# Changing a nanobody's interface with SecB

A methionine stands out at this site on the protein-export protein SecB: the first of an adjacent pair near the end of a helix, it offers a flexible, nonpolar surface to a binder. A second helix and a stretch of β-strand make up most of the rest of the site.

Target sequence: MAQEITNDQANGQASQPQLVMQKIYVKDVSFEAPNAPQIFQEIGDSEQPQVQLNLGQKATDLGNDLYEVVLSLTLTCTIGQRTAYLAEVEQAGLFGIAGFSETDHAGIIGSYCPNLLFPYARQVISSLVLEGGFPPFLLQPINFDALFAEQQRRMMGGDDAPATLNS

Starting nanobody (VHH): QVQLQESGGGLVQPGGSLRLSCAASGFIDTIYGMRWYRQAPGEEREFVAFIYRRGRYTNYADSVKGRFTISRDNGKNTLYLQMNSLKPEDTAVYFCVAGRWYGDDSWGQGTQVTVSS

Folding the sequences together gives this model.
């Protein structure tokens, strides 16, 4: 076992892998309630609020093994045909990532980083919704390991293009 | 959003070579990997090749291994597919695809490659 050569041991760049979160911060936040105050009369009526979450992510190489990863959450609530609110956060972290294989590096950015950033972003979204005068809303946990594994499987040639790519 | 524009398609004889290019612009930091797909008339889209945005790891469909090479320029905004030893079976519309960390993939409009005598 100790005599096997792994990518980490055979790669001089990867002899001591390091992953360090140096800072976590909000880069951008927004909240809009375009149909206030009239929309407040609709709360609790026969029409049920519908909430949709959209995820986004950016990863920027800053040099010297330093990366900014930004998780974007956009929460849209509608009642009937009218927008109740739109809440958005860009939650960022500054990560030192060194000495990993390309595959492990992709997993760190695609899964570890958003897993770590999400609870902070969730709290910002919840606070915005509450400050907007709407009923409290707490985002459900997201399994970023599963989401990234599925994305990675599709991108590595494991499947045909999903039907939603062109529909 | 990410915008993708393919070029370099055309008519080529069997055994010939062709180099496809794909220019990417827009929010490129949302991209984790790039792919080529192809679609022959009446068939479903077929994976051809993949490369990480960082540039070194590649993966190929068995049908093109040893003949096709995916690559990028140093600016990481242009994706290439070098196609050698072309066969009539390679005739298809070739699509450049940007895979985002999260969200839907971005697709180019495609470029036609025809391998025929």
């Amino acid at each position: 076992m100790a005599q096997e050569i792994t990518n980490d041991q055979a790669n001089g760049q990867a002899s001591q892998p390091q992953l360090v979160m140096q800072k976590i911060y909000v880069k951008d936040v927004s909240f809009e309630a375009p149909n206030a105050p009239q929309i407040f009369q609709e709360i609790g009526d026969s029409e049920q609020p519908q909430v949709q979450l959209n995820l986004g992510q950016k990863a920027t190489d800053l040099g010297n093994d330093l990366y900014e990863v930004v998780l974007s959450l956009t929460l849209t609530c509608t009642i009937g045909q009218r927008t109740a609110y739109l809440a958005e956060v860009e939650q960022a972290g500054l990560f030192g990532i060194a000495g990993f294989s390309e595959t492990d590096h992709a997993g760190i950015i695609g899964s570890y980083c958003p897993n770590l950033l999400f609870p902070y972003a969730r709290q910002v979204i919840s606070s915005l919704v509450l400050e907007g005068g709407f009923p409290p809303f707490l985002l459900q946990p997201i399994n970023f390991d599963a989401l990234f594994a599925e994305q990675q499987r599709r991108m590595m040639g494991g499947d045909d293009a999903p039907a939603t790519l062109n529909s | 959003q990410v915008q993708l524009q393919e070029s370099g398609g055309g008519l080529v004889q069997p055994g010939g070579s062709l180099r496809l290019s794909c220019a990417a612009s827009g929010f490129i930091d949302t991209i984790y990997g790039m792919r080529w797909y192809r679609q022959a008339p009446g068939e479903e889209r077929e994976f051809v090749a993949f490369i990480y945005r960082r540039g070194r790891y590649t993966n190929y469909a068995d049908s093109v291994k040893g003949r096709f090479t995916i690559s990028r320029d140093n600016g990481k905004n242009t994706l290439y597919l070098q196609m050698n030893s072309l066969k009539p079976e390679d005739t298809a519309v070739y699509f450049c695809v940007a895979g985002r960390w999260y969200g839907d993939d971005s697709w180019g409009q495609g470029t036609q490659v025809t391998v025929s005598s």

All structures and binding effects here are predicted by computation, and none is measured in a laboratory. Each mutant is built on the best design so far, called the incumbent. Numbering is sequential along each chain and follows no antibody scheme.

## 1. F50Y, G103S, D105A

The binder's F50, in CDR2, rests on the target's M155 and M156. In CDR3, G103 grazes target Q151, and D105 forms a salt bridge with target R154. In this mutant, the predicted bond with SecB is far weaker than in the starting design, which stays the incumbent. No reliable pose emerges. A hydroxyl pressed against the methionines or the missing charge pair could be responsible.

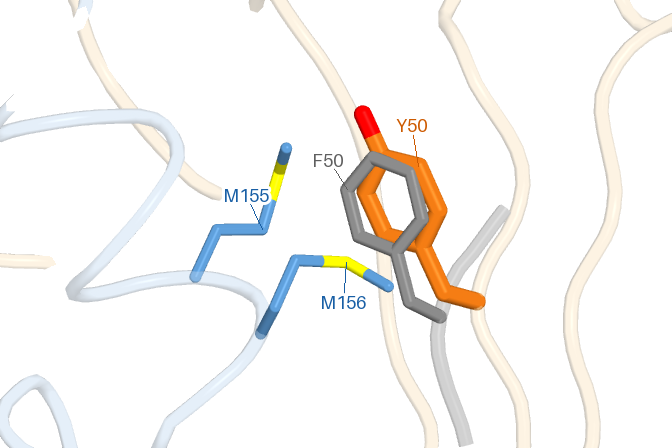
F50Y beside target M155 and M156, with the old side chain gray, the new one orange and target residues blue. These views use one predicted model apiece and draw its polar contacts as dashes; the text counts only contacts that most of the models share.

## 2. Y32M, Y102F

The binder's Y32, in CDR1, lies against target F148, Q151 and M155. Its Y102, in CDR3, touches target Q57, F144 and L147 and hydrogen-bonds to the G110 backbone. Think of this pair as a predicted upgrade to binding; both changes carry forward.

M32 meets target F148, Q152 and M155. F102 gives up the hydrogen bond but adds target L55, G56 and P114. Less polar side chains may suit these largely nonpolar surfaces, though neither change can be credited alone. Elsewhere, binder W101 loses target F148, and binder R35 now sits near the like-charged target R154.

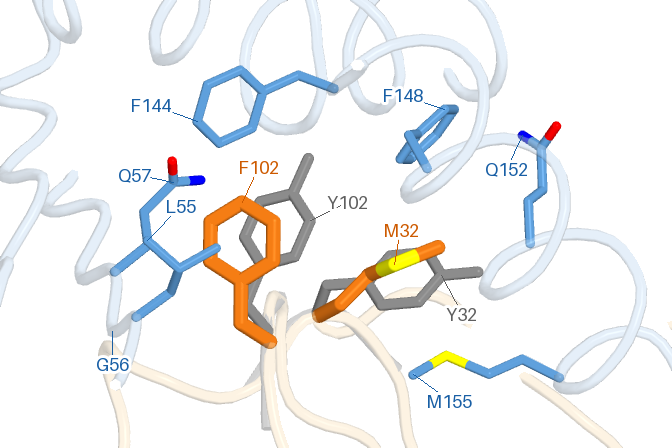
Y102F and Y32M with target L55, G56, Q57, F144, F148, Q152 and M155.

## 3. T30D, R53V, G55H

The binder's T30, in CDR1, leans on target K58, while R53 and G55 in CDR2 only brush target A59 and E102, respectively. Tried together, the changes make binding drop sharply, per model, and are discarded.

The pose shifts. H55 reaches target E102 and H105, but D30 makes only glancing contact, V53 has no steady partner, and binder D29 loses its packing against target A59 and T60 and its hydrogen bond to T60. A loosened hold on the strand probably outweighs the gains.

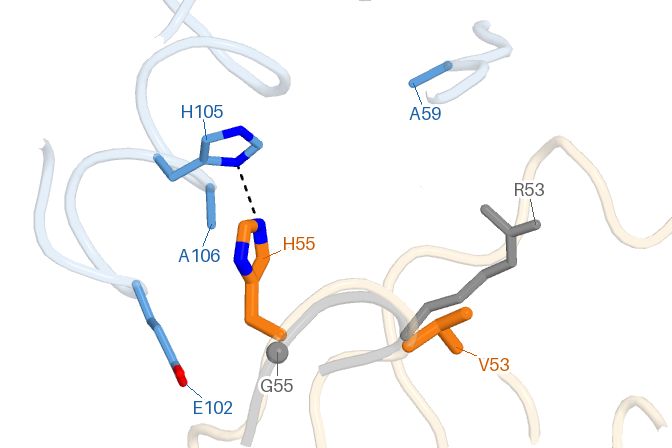
G55H and R53V near target A59, E102, H105 and A106.

## 4. D29L, F50Y

The binder's D29 runs along the target strand from K58 to T60, pairing backbones with A59 and hydrogen-bonding to T60. Its F50 covers the methionine pair. In this mutant, the computed bond is far weaker than in the incumbent, with no dependable pose. Leucine cannot hydrogen-bond through its side chain, but F50Y, shared with mutant 1, is just as plausible a cause.

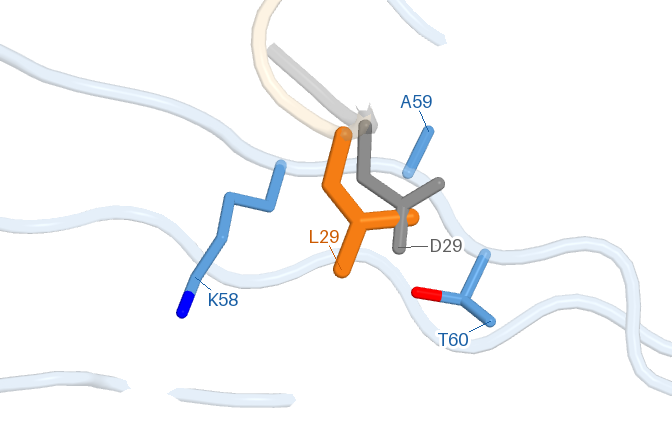
D29L laid onto the incumbent's pose, beside target K58, A59 and T60.

## 5. Y52S, R54L

In CDR2, Y52 contacts target E102, T103, A106 and M156 and hydrogen-bonds to Q152. The incumbent's R54 forms a salt bridge with target D61, hydrogen-bonds to Y67 and lies against Y67 and H105. Think of these changes as a large predicted downgrade. The mutant finds no settled pose, perhaps because serine is too short to span both target helices as the tyrosine does.

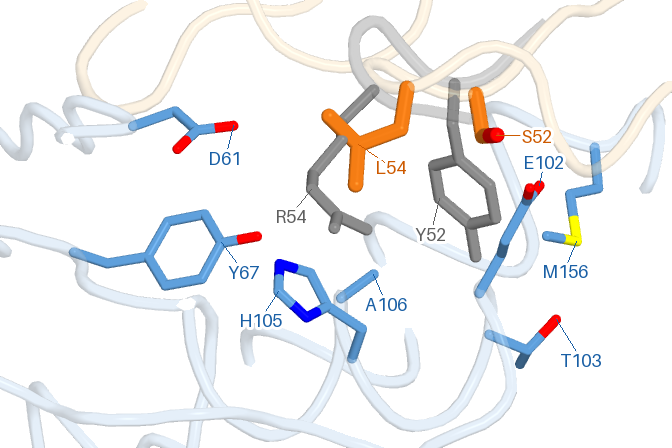
Y52S and R54L overlaid on the incumbent's pose, among target D61, Y67, E102, H105 and M156.

## 6. D29E, R54D

The binder's D29, on target K58 to T60, grows by one carbon, and its R54, paired with target D61, reverses charge. With both tried, modelled binding drops steeply, and the pose is uncertain. D54 may be repelled by D61, and glutamate may overshoot the hydrogen bond to T60.

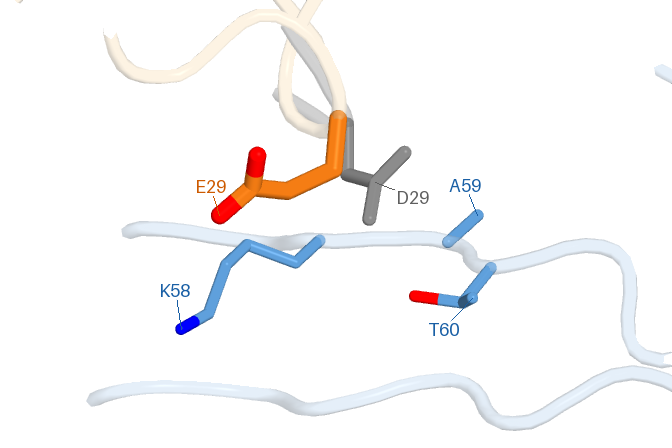
D29E placed on the incumbent's pose, along target K58, A59 and T60.

## 7. Y57R, F102Y, G103E

The binder's Y57, in CDR2, touches target E102 and M156. Its F102 sits between the target strand and F144 and L147, and its G103 skims target Q151. In this mutant, the predicted bond is weaker than in the incumbent, so nothing carries forward.

R57 gains a hydrogen bond to target T103 but leaves M156. Y102 recovers its bond to the target G110 backbone while losing L55, G56 and P114, and E103 meets target G56. Binder Y52 and W101 also shed contacts. The new polar interactions apparently do not repay the lost packing.

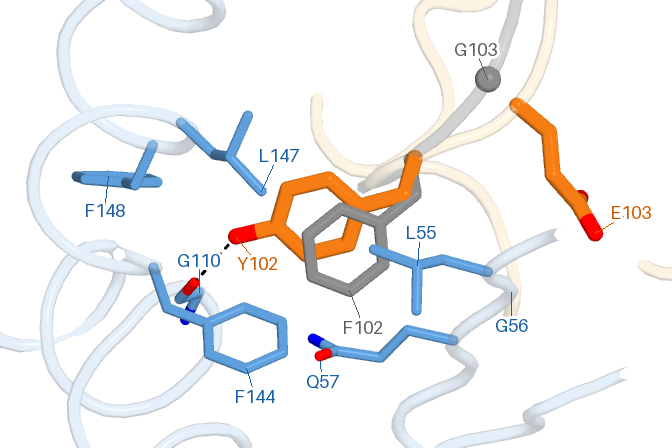
F102Y and G103E with target L55, G56, Q57, G110, F144, L147 and F148.

## 8. D29N, M32V

Both changes fall in CDR1, where D29 holds target K58 to T60 and M32 lies on target F148, Q152 and M155. Think of the pair as a severe downgrade to expected binding. There is no trustworthy pose to explain it. The lost charge near K58 may matter, or the short, branched valine may fail to reach the helix.

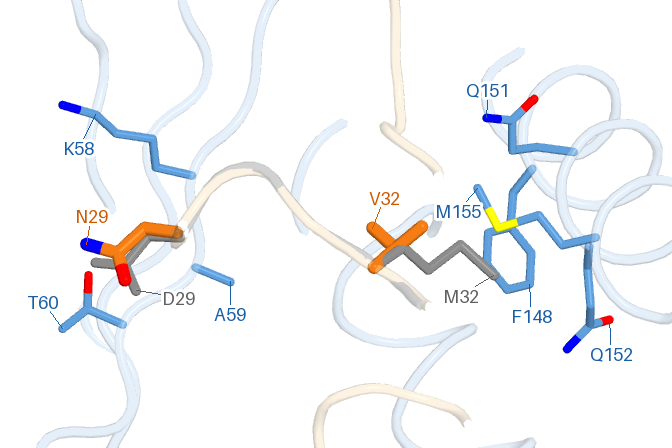
D29N and M32V laid onto the incumbent's pose, near target K58 to T60, F148, Q152 and M155.

## 9. R54Y, W101T

The binder's R54 engages target D61, Y67 and H105. Its W101, in CDR3, bridges the target's strand residues Q57 and A59 and helix residues A106, I109 and G110. Tried as a pair, these changes send binding far down, per model, and leave the pose unresolved. Threonine likely leaves much of the tryptophan's space empty, though the salt bridge to D61 is removed too.

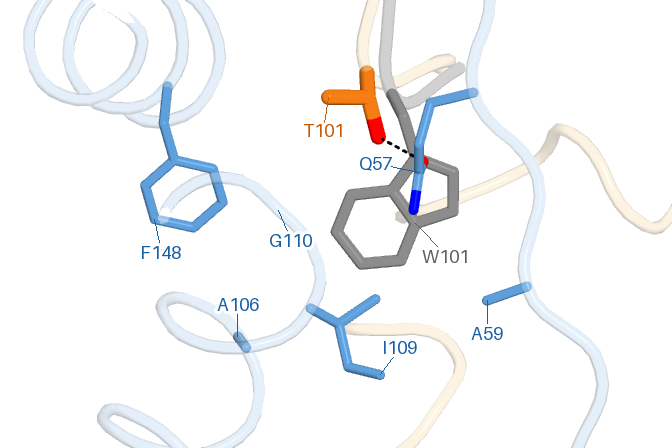
W101T among target Q57, A59, A106, I109, G110 and F148.

## 10. D29E, Y52G

The binder's D29 again lengthens beside target T60, while its Y52 loses the side chain that touches target E102, T103, A106, Q152 and M156. In this mutant, the modelled bond is much weaker than in the incumbent, with no clear pose. Removing the ring probably opens a gap, but D29E also appears in mutant 6 and remains suspect.

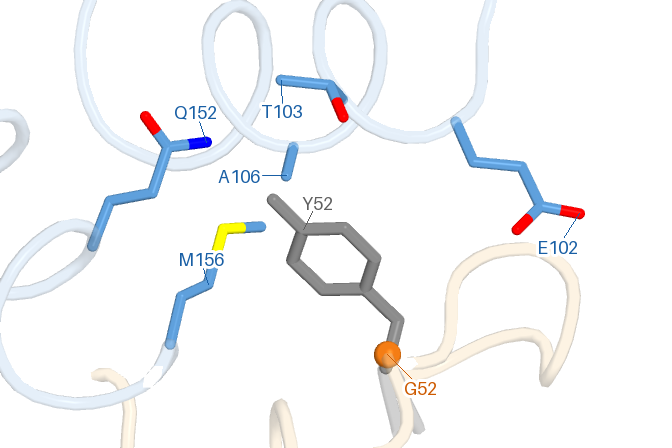
Y52G overlaid on the incumbent's pose, with target E102, T103, A106, Q152 and M156.

## 11. R35I, N59V, F102Y

The binder's R35, in CDR1, touches target M155 close to the positive R154. Its N59, in CDR2, hydrogen-bonds to the target M156 backbone, and its F102 contacts the target strand, P114, F144 and L147. Think of this trio as a predicted upgrade; the mutant becomes the incumbent.

I35 keeps the M155 contact without the charge, and V59 settles against M156. Y102 bonds to the target G110 backbone, and binder Y57 adds target T103. Relieved repulsion and a more nonpolar cover for the methionines are likely reasons, although no change is isolated.

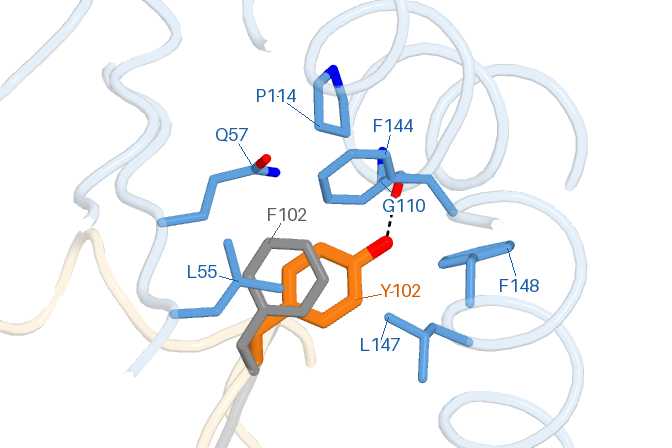
F102Y with target L55, Q57, G110, P114, F144, L147 and F148.

## 12. Y57Q, G103L

The binder's Y57 lies across target E102, T103 and M156, and its G103 lightly touches target L55 and Q151. With the two tried, binding drops, per model, and the incumbent stays.

The new glutamine hydrogen-bonds to T103 but loses M156, just as arginine does in mutant 7. L103 meets target G56, while binder T30 leaves target K58 and binder W101 leaves target A59. Either the ring at 57 matters or a side chain at 103 displaces its neighbours; both mutants alter both positions, so the causes stay entangled.

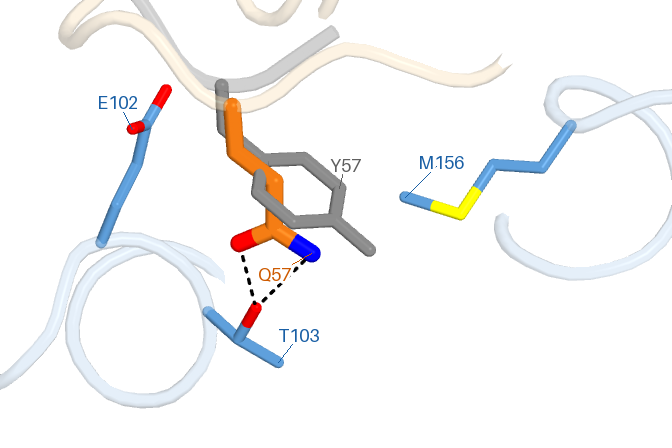
Y57Q beside target E102, T103 and M156.

## 13. Y57K, W101K

Lysines replace two binder aromatics: Y57, on target E102, T103 and M156, and W101, between the target strand and helices. In this mutant, the expected bond is far weaker than in the incumbent, and no firm pose results. A slender, charged side chain probably fits poorly in the mostly nonpolar space around target A59 and I109.

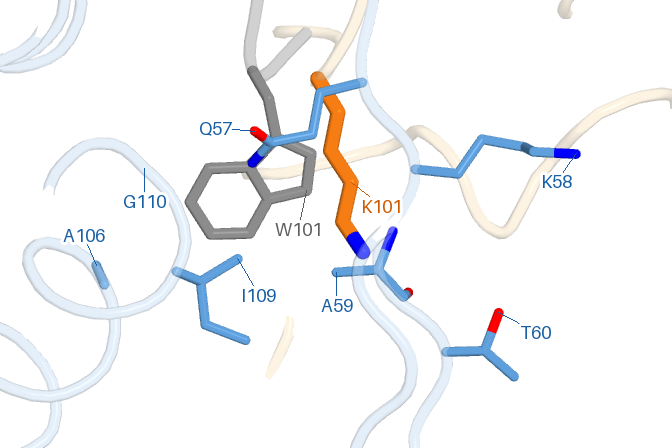
W101K placed on the incumbent's pose, among target Q57 to T60, A106, I109 and G110.

## 14. F50L, G55Y, D105Q

The binder's F50 covers target M155 and M156, its G55 grazes target E102, and its D105 pairs with target R154. Think of these changes as a major downgrade to computed binding. Without a credible pose the cause is open, but as in mutant 1, the phenylalanine and the salt bridge disappear together.

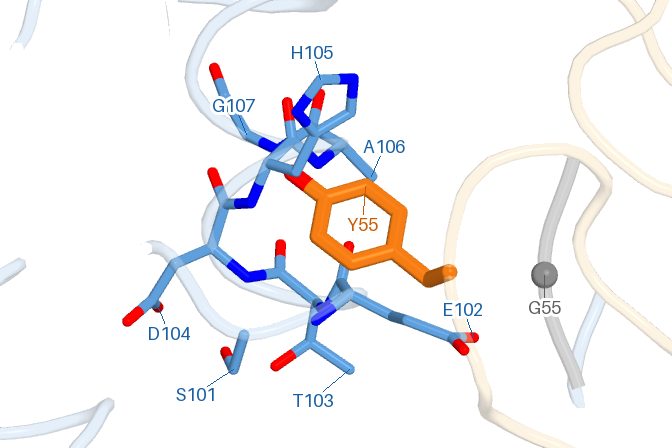
G55Y laid onto the incumbent's pose, beside target S101 through G107.

## 15. R54I, Y102F

The binder's R54 makes polar links to target D61 and Y67 and touches H105, while its Y102 hydrogen-bonds to the target G110 backbone. Tried together, the changes make binding rise, per model, and both join the incumbent.

I54 nestles against target A59, Y67 and I109, and F102 contacts target L55 to Q57, F144 and L147. Binder R53 gains a hydrogen bond to the A59 backbone and binder M32 adds target Q151, while the binder's D29, Y57 and W101 lose some contact. Nonpolar packing at 54 may be worth more than the salt bridge. Position 102 is harder to read, since swaps in both directions accompany predicted gains.

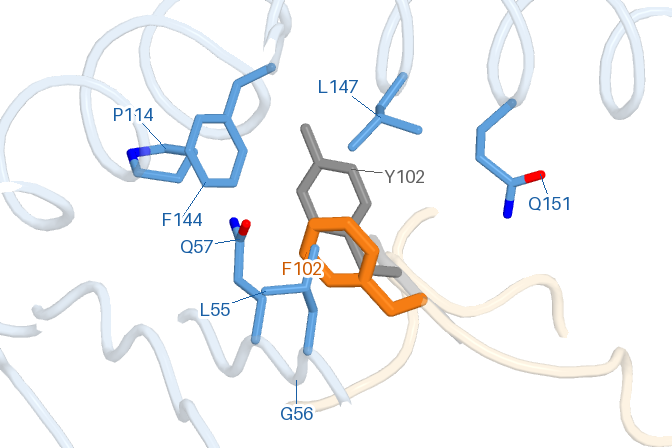
Y102F with target L55, G56, Q57, P114, F144, L147 and Q151.

## 16. D29W, F50G

The binder's D29 touches target K58 and hydrogen-bonds to A59 and T60, and its F50 rests on the methionine pair. In this mutant, the predicted bond is far weaker than in the incumbent.

W29 keeps the backbone pairing and lies against K58 and T60, but loses the hydrogen bond to T60. G50 scarcely reaches target M156 and leaves M155. Uncovering the methionines probably costs more than the new ring supplies.

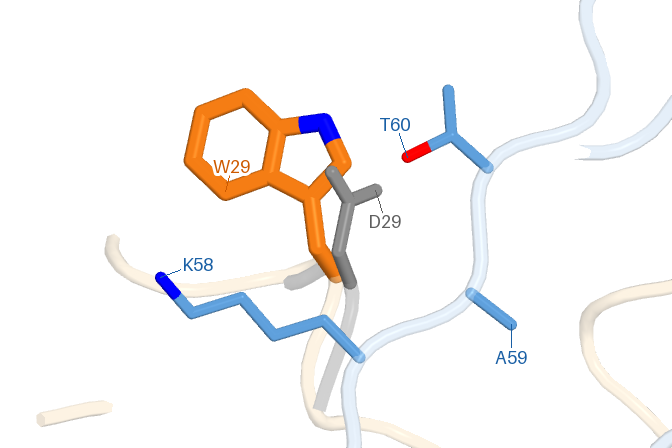
D29W along target K58, A59 and T60.

## 17. R53D, R56H, W101G

In CDR2, R53 hydrogen-bonds to the target A59 backbone, and the backbone of R56 bonds to target E102. Binder W101 contacts target Q57, A59, I109 and G110. Think of this set as a large predicted downgrade, with no well-defined pose. Losing the tryptophan is a likely cause, consistent with mutants 9 and 13, though the other changes may contribute.

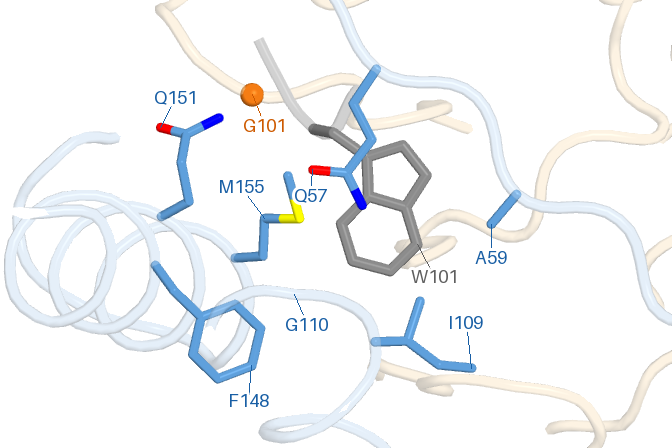
W101G overlaid on the incumbent's pose, among target Q57, A59, I109, G110 and F148.

## The final design

Mutant 15 is the best overall. It carries Y32M, R35I, R54I, N59V and Y102F, has a confidently modelled interface, and is predicted to bind far better than the starting nanobody.

Final sequence: QVQLQESGGGLVQPGGSLRLSCAASGFIDTIMGMIWYRQAPGEEREFVAFIYRIGRYTVYADSVKGRFTISRDNGKNTLYLQMNSLKPEDTAVYFCVAGRWFGDDSWGQGTQVTVSS

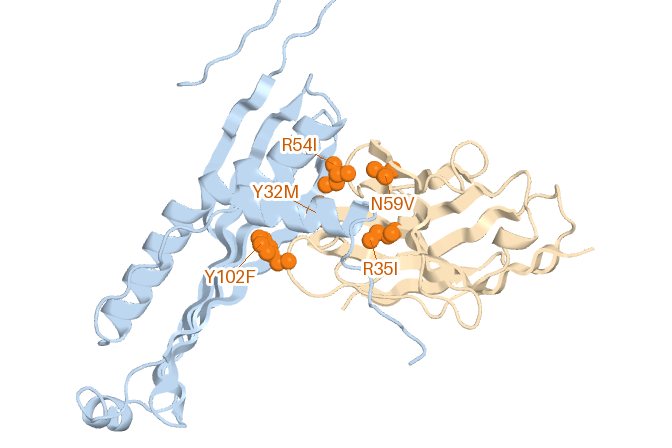
The final complex, with SecB pale blue, the nanobody pale orange and side chains that differ from the start as orange spheres.

## What SecB wants from a binder

The predictions favor an aromatic core: binder F50 on target M155 and M156, Y52 and Y57 across the two helices, and W101 between strand and helix. At binder position 102, either phenylalanine or tyrosine serves against target F144 and L147. Around this core they favor nonpolar side chains, with M32, I35 and V59 on the methionine pair and I54 against target A59, Y67 and I109. The best designs also retain polar anchors, binder D29 on the strand and D105 opposite target R154.

The predictions argue against stripping the core rings, adding a hydroxyl at binder position 50, replacing D29 or D105, enlarging G103, or keeping a positive charge at 35 near target R154. Every mutant combines changes, so each single-position preference remains an inference.